# Substitutions in a nanobody against a thioredoxin domain protein

The target is a thioredoxin domain protein: MKIDIYTTSGCVYCARAKAVLDCLRHPYTVKPVEGEDKKKFMDDLQAQFKIKDSERTFPKIFIDGRLILGFDDLKKEVIRGNIKRA

The starting nanobody, numbered sequentially along its chain, is: QVQLQESGGGLVQPGGSLRLSCAASGGTISSGQMSWVRQAPGEGREWVSSIFWKGGTTFYADSVKGRFTIARDNVKNTLYLLMDSLKSDDTAVYYCAKNERTGRTFEYDHWGQGTQVTVSS

A model of the two together, with the target as the first chain:
Amino acid sequence: MKIDIYTTSGCVYCARAKAVLDCLRHPYTVKPVEGEDKKKFMDDLQAQFKIKDSERTFPKIFIDGRLILGFDDLKKEVIRGNIKRA
Amino acid sequence: QVQLQESGGGLVQPGGSLRLSCAASGGTISSGQMSWVRQAPGEGREWVSSIFWKGGTTFYADSVKGRFTIARDNVKNTLYLLMDSLKSDDTAVYYCAKNERTGRTFEYDHWGQGTQVTVSS
Repeated sequence: MKIDIYTTSGCVYCARAKAVLDCLRHPYTVKPVEGEDKKKFMDDLQAQFKIKDSERTFPKIFIDGRLILGFDDLKKEVIRGNIKRA
Repeated sequence: QVQLQESGGGLVQPGGSLRLSCAASGGTISSGQMSWVRQAPGEGREWVSSIFWKGGTTFYADSVKGRFTIARDNVKNTLYLLMDSLKSDDTAVYYCAKNERTGRTFEYDHWGQGTQVTVSS
């Protein structure tokens, strides 16, 4: 299972998402998105998926290349048992 | 509505190459995410690769990175998986799948029927 977390500077929920995965001892890759790249990144995501304008926030979390969305959605996948402890 | 059909599987020797195709019908793929997922005998499903239909951003599992290439053709409405340097561990039924929704691990909106890839001496 490959987990990618797209983050930006000063993102409290990005830190919380990392903390959840650290607790599970599950590996993940951090992919920083900064400055003008933030708009391009969110535009590209919105072109693929039905993302609301209010959901154009960080973190963005991918599991096995699939967009799970953000921190709350990561927590739901953990509760559902879809993310295994290492 | 969209129907997916894989093809291009077969028997190949280690180190060989194959190109899998996934033709979509019953609708045009215009957005969303397309994926290849495989299942070896007696094992669960394993994600292989994904691509954003718009923009073409690609994702690969670590086990196939550098050996497999995912691609799409908007005109032919077809997804491809170019597999190089094949190993016995790559033996599986390969499925294509489509997803337009978020927040779901292991749930795809549409699945193909699969094509068998066998890597054997």

Every structure and effect on binding here is a computed estimate, untested by experiment.

## Round 1

The binder's F59, in CDR2, rests against target F62 and G65, while Y108, in CDR3, lies against target R66. How would you describe the impact of F59Y/Y108P on binding?

Strongly negative, the prediction says, so the starting design remains the running best. No reliable bound arrangement emerges. Proline may distort CDR3, though the added hydroxyl at 59 could also contribute.

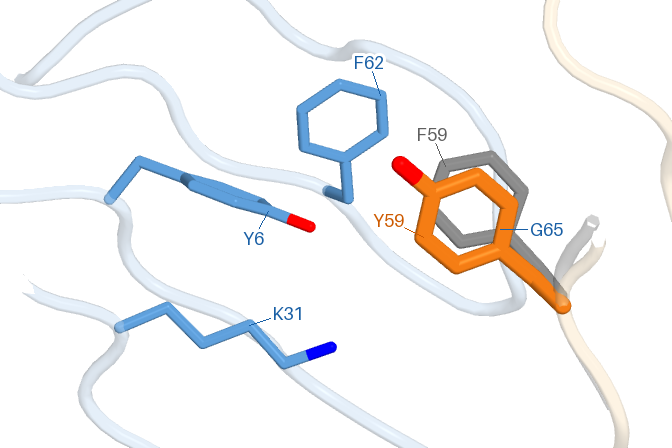
F59Y overlaid on the earlier pose, with the old side chain gray, the new one orange, and target Y6, K31, F62 and G65 blue. Only one of the repeated predictions is pictured each time, with dashes for its possible hydrogen bonds; some don't hold up in repeat predictions, and the text doesn't count them.

## Round 2

S31 in CDR1 grazes target A47 and Q48, S50 in CDR2 grazes target D64 and G65, and binder Y108 meets target R66. Is this binder improved by S31I/S50R/Y108A?

It appears not; predicted binding worsens sharply, and the variant is dropped. It finds no dependable placement, perhaps because arginine is too long for the space beside the target's D64–G65 loop.

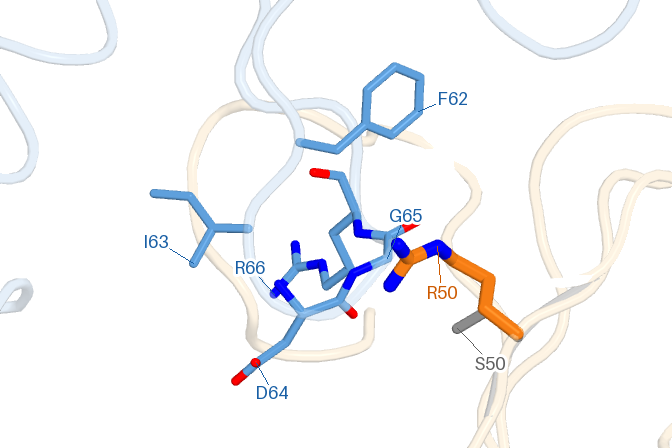
S50R overlaid on the earlier pose, beside target F62 through R66.

## Round 3

Binder F59 covers target F62 and G65. In CDR3, G103 forms backbone hydrogen bonds with target L67 and I68, and T105 hydrogen-bonds to target E77. Does F59R/G103K/T105S help or hurt?

Neither, by prediction, so the starting design stays. The binder shifts and those CDR3 bonds disappear, but R59 still touches target F62 and hydrogen-bonds to the G65 backbone. Binder T57 also bonds to target D44, so gains may offset losses.

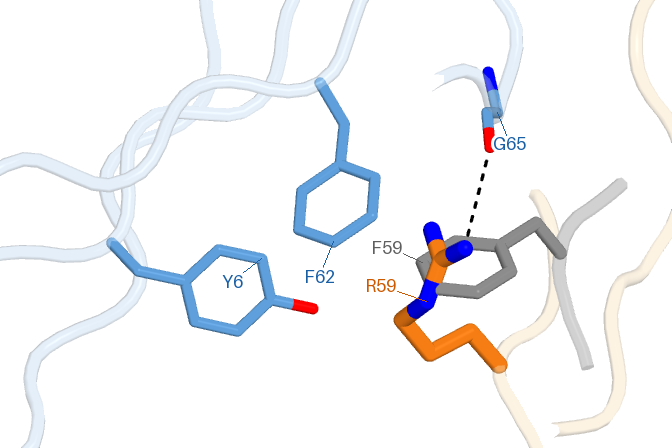
F59R with target Y6, F62 and G65.

## Round 4

In CDR2, S50 skims target D64 and G65, while F52 nestles among target L45, Q48, F49 and F62. How does S50G/F52I alter the interaction?

The modeled interaction is greatly diminished, and neither substitution is kept. No convincing complex forms. Isoleucine, branched close to the backbone, may fit this largely hydrophobic patch poorly, and glycine may loosen the supporting strand.

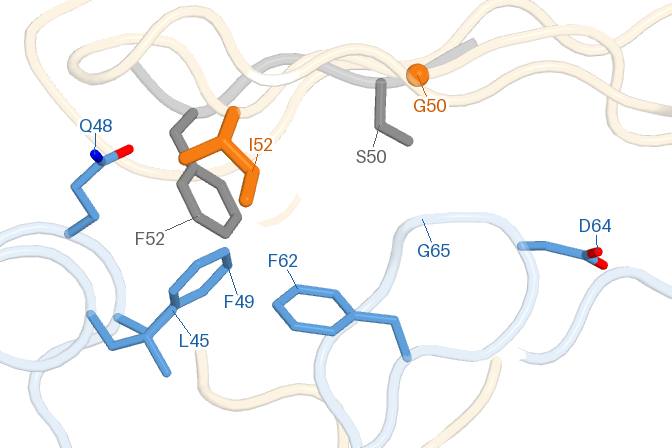
F52I and S50G with target L45, Q48, F49, F62, D64 and G65.

## Round 5

Binder S50 and F52 have those same contacts, and G55, also in CDR2, has no steady partner. Is S50T/F52L/G55A an improvement over the running best?

Yes, a predicted improvement, and all three carry forward. T50 hydrogen-bonds to the target's D64 backbone and presses against its G65. L52 covers target Q48, F49 and F62, and the A55 backbone bonds to target Q48. Leucine plausibly preserves the hydrophobic fit while its neighbors add anchors, though their contributions cannot be separated.

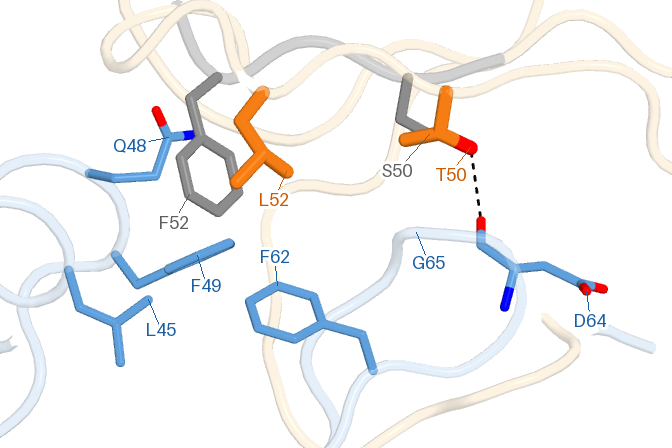
F52L and S50T with target L45, Q48, F49, F62, D64 and G65.

## Round 6

Binder F59 now contacts target D4, F62 and G65, and F106 in CDR3 contacts target N82. What impact would you expect from F59S/F106R?

A negative one is predicted, so the running best stands. S59 only brushes target D64 and G65, R106 only brushes target R66 and N82, and binder L52 loses target F62. Removing two aromatic rings probably sacrifices useful packing.

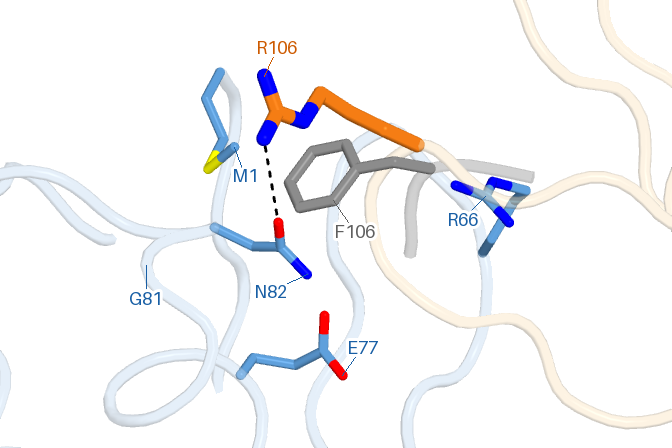
F106R with target M1, R66, E77, G81 and N82.

## Round 7

T57 in CDR2 makes no lasting contact, while binder Y108 leans on target R66. Is the binder improved by T57W/Y108L?

It appears so in the prediction, and both are kept. W57 spreads across target F41, D44, L45 and F62, and L108 retains target R66. Binder R104 gains a salt bridge to target E55 and contact with target L69. The broad indole ring likely buries previously unused hydrophobic surface, although it is not tested alone.

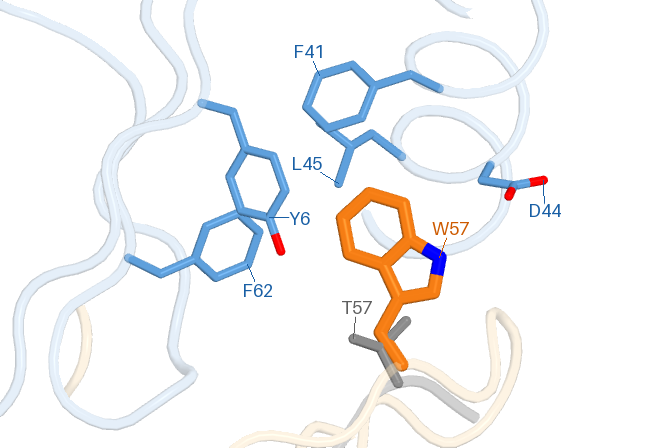
T57W with target Y6, F41, D44, L45 and F62.

## Round 8

K54 in CDR2 lies along target A47 and Q48, its backbone bonding to the latter. Binder F106 touches target I63 and I68, its backbone bonding to target R66. Does K54S/F106Y help or hurt?

It hurts predicted binding and is set aside. S54 keeps the backbone bond but loses the packing, while Y106 trades its position's former contacts for target F49. Either the shorter side chain or the displaced ring could be responsible.

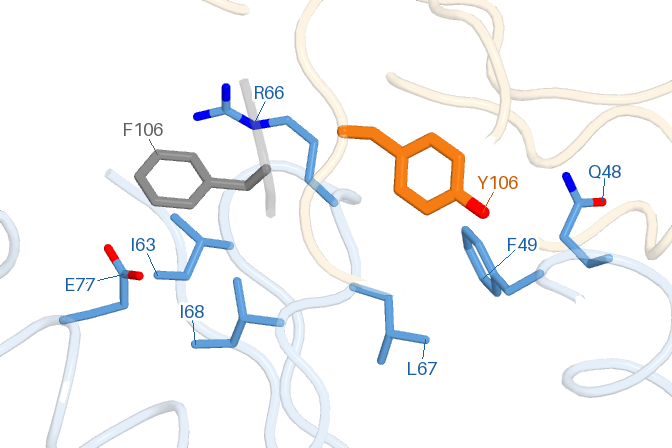
F106Y with target F49, I63, R66, L67 and I68.

## Round 9

The binder's A55 backbone bonds to target Q48, and T102 in CDR3 sits against target F49 and K50. How does A55R/T102V alter the interaction?

The computed interaction is diminished, so neither is retained. Yet R55 adds a salt bridge to target D44, and V102 meets target F49, L67 and L69. These favorable-looking contacts do not explain the loss.

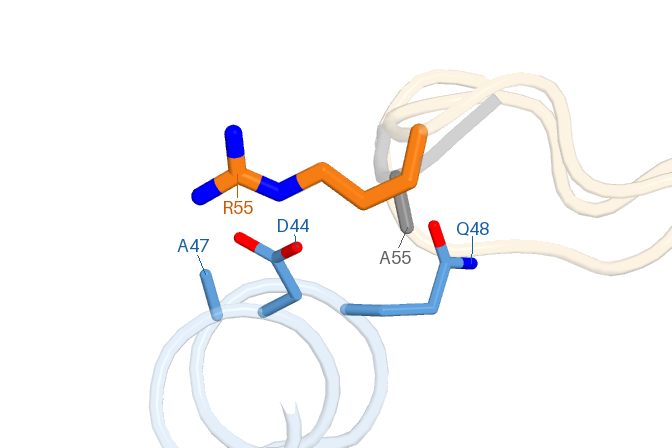
A55R with target D44, A47 and Q48.

## Round 10

Binder W57 covers target F41, D44, L45 and F62. In CDR3, T102 meets target F49 and K50, and F106 meets target I63, I68 and R66. Is W57T/T102G/F106Y an improvement over the running best?

No, it is predicted to be a large step backward and is discarded. The binder has no reliable placement. Losing the indole is a plausible cause, possibly compounded by a more flexible CDR3.

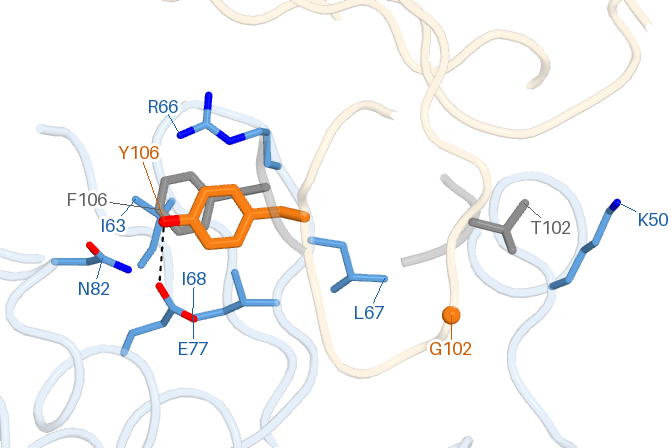
F106Y and T102G with target K50, I63, R66, L67 and I68.

## Round 11

G32 in CDR1 bonds through its backbone to target Q48, and W57 still spans the patch around target F41 and L45. How would you describe the impact of G32N/W57N?

Severely negative, as modeled, so the running best holds. N32 preserves the backbone bond, but N57 merely grazes target Y6. This points to position 57, where a small polar amide seems a poor replacement for a large ring.

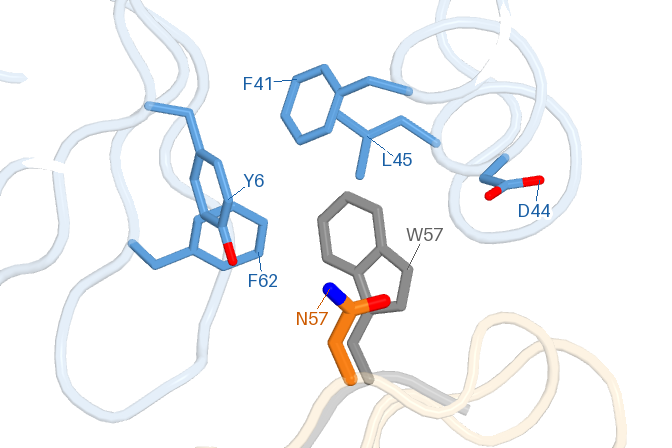
W57N with target Y6, F41, D44, L45 and F62.

## Round 12

Binder F59 touches target D4, F62 and G65, while R104 in CDR3 pairs with target E55 and rests on target L69. Is the binder improved by F59W/R104Y?

It appears not; predicted binding worsens, and both are dropped. W59 adds packing and a hydrogen bond with target Y6, but Y104 has no steady partner and binder L52 loses target F62. Those losses may outweigh the gain.

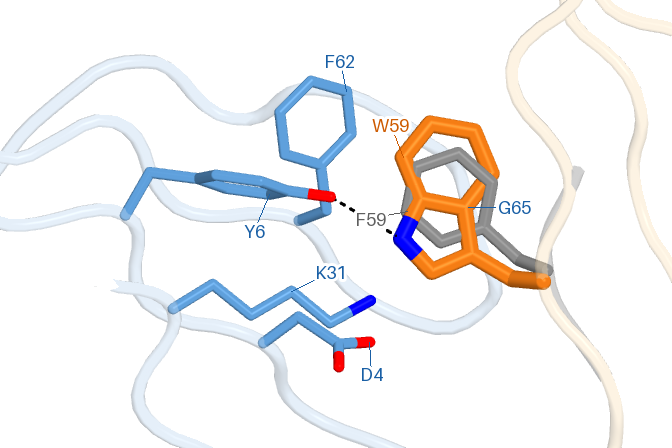
F59W with target D4, Y6, K31, F62 and G65.

## Round 13

On the binder, G32 bonds to target Q48, R104 engages target E55 and L69, and L108 touches target R66. Does G32H/R104K/L108E help or hurt?

Neither, in the computed comparison, so the running best is unchanged. H32 keeps the backbone bond, K104 and E108 lack steady contacts, and binder N99 settles against target R66. The salt bridge from 104 thus seems dispensable, at least in this combination.

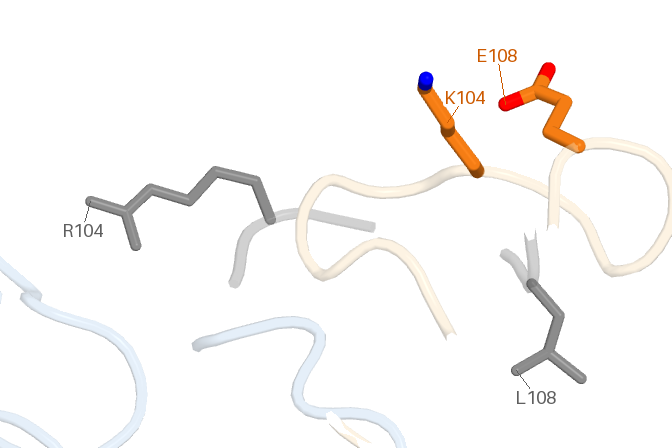
R104K and L108E, with the old binder overlaid on the new pose and no target residue near enough to draw.

## Round 14

In CDR3, N99 only skims target R66, and T105 only skims target L67. How does N99A/T105S alter the interaction?

The predicted interaction is enhanced, and both carry forward. A99 still hardly reaches target R66, and S105 has no lasting partner, so contacts do not explain the gain. Smaller side chains might let the loop settle more easily.

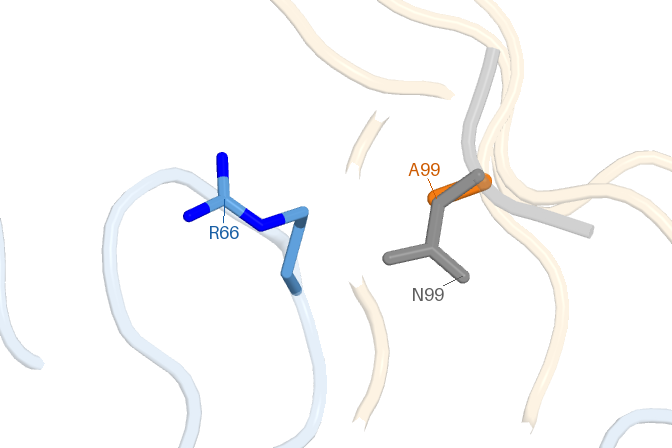
N99A with target R66.

## Round 15

Binder G32 still holds target Q48 through its backbone. Is G32A an improvement over the running best?

Yes, an improvement in modeled binding, and it is kept. A32 retains that bond, while binder W57 gains a hydrogen bond to target D44. This gain belongs to a single substitution, whose methyl group may restrict CDR1 and help seat the neighboring CDR2.

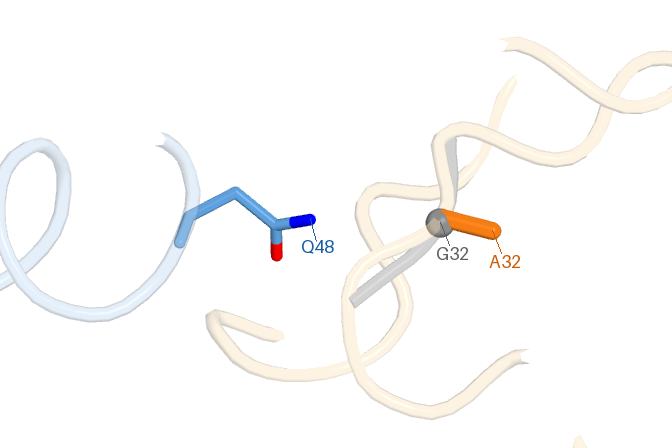
G32A with target Q48.

## Round 16

Binder L52 lies against target Q48 and F49, and binder A99 grazes target R66. What impact would you expect from L52E/A99E?

A strongly negative one is predicted, and the pair is rejected. No trustworthy complex emerges. Burying a carboxylate beside target F49 is probably costly, whatever attraction E99 might have for target R66.

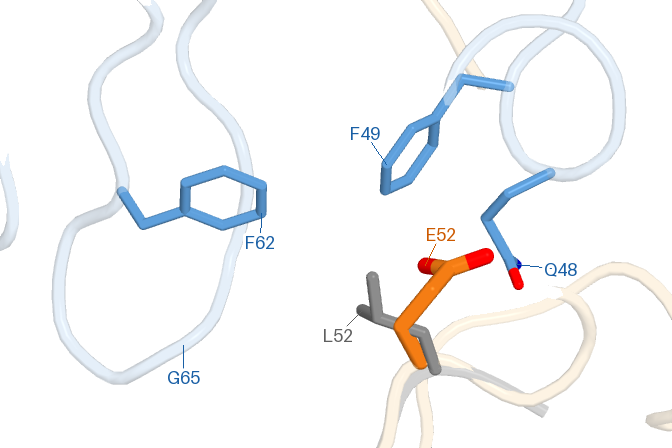
L52E overlaid on the earlier pose, with target Q48, F49, F62 and G65.

## What the target wants

The overall best carries G32A/S50T/F52L/G55A/T57W/N99A/T105S/Y108L and is predicted to bind far better than the start, with a confidently modeled interface: QVQLQESGGGLVQPGGSLRLSCAASGGTISSAQMSWVRQAPGEGREWVSTILWKAGWTFYADSVKGRFTIARDNVKNTLYLLMDSLKSDDTAVYYCAKAERTGRSFELDHWGQGTQVTVSS

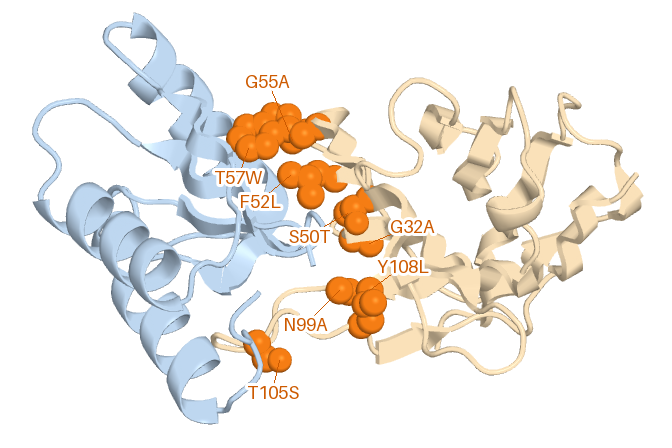
The final complex, with the target pale blue, the binder pale orange and the substituted side chains as orange spheres.

The predictions favor a hydrophobic CDR2 face against target F41, L45, F49 and F62: tryptophan at binder position 57, leucine at 52 and phenylalanine at 59. Hydrogen bonds surround this patch. The binder's backbone at 31, 32, 54 and 55 holds target Q48, with alanine favored over glycine at 32, while T50 and framework W47 bond to the target's D64 backbone.

In CDR3, the favored design puts F106 against target F49, L67 and L69, places L108 against target R66, and keeps 99 and 105 small. Its R101 and R104 pair with target E55, though an extra salt bridge is no guarantee of better predicted binding.

The predictions disfavor small polar residues at binder 57, glutamate or isoleucine at 52, arginine or glycine at 50, proline or alanine at 108, and tyrosine or arginine at 106. Each of these comes from a combined substitution, so the individual blame is an inference. The most consistent lesson is to keep the target's hydrophobic patch covered.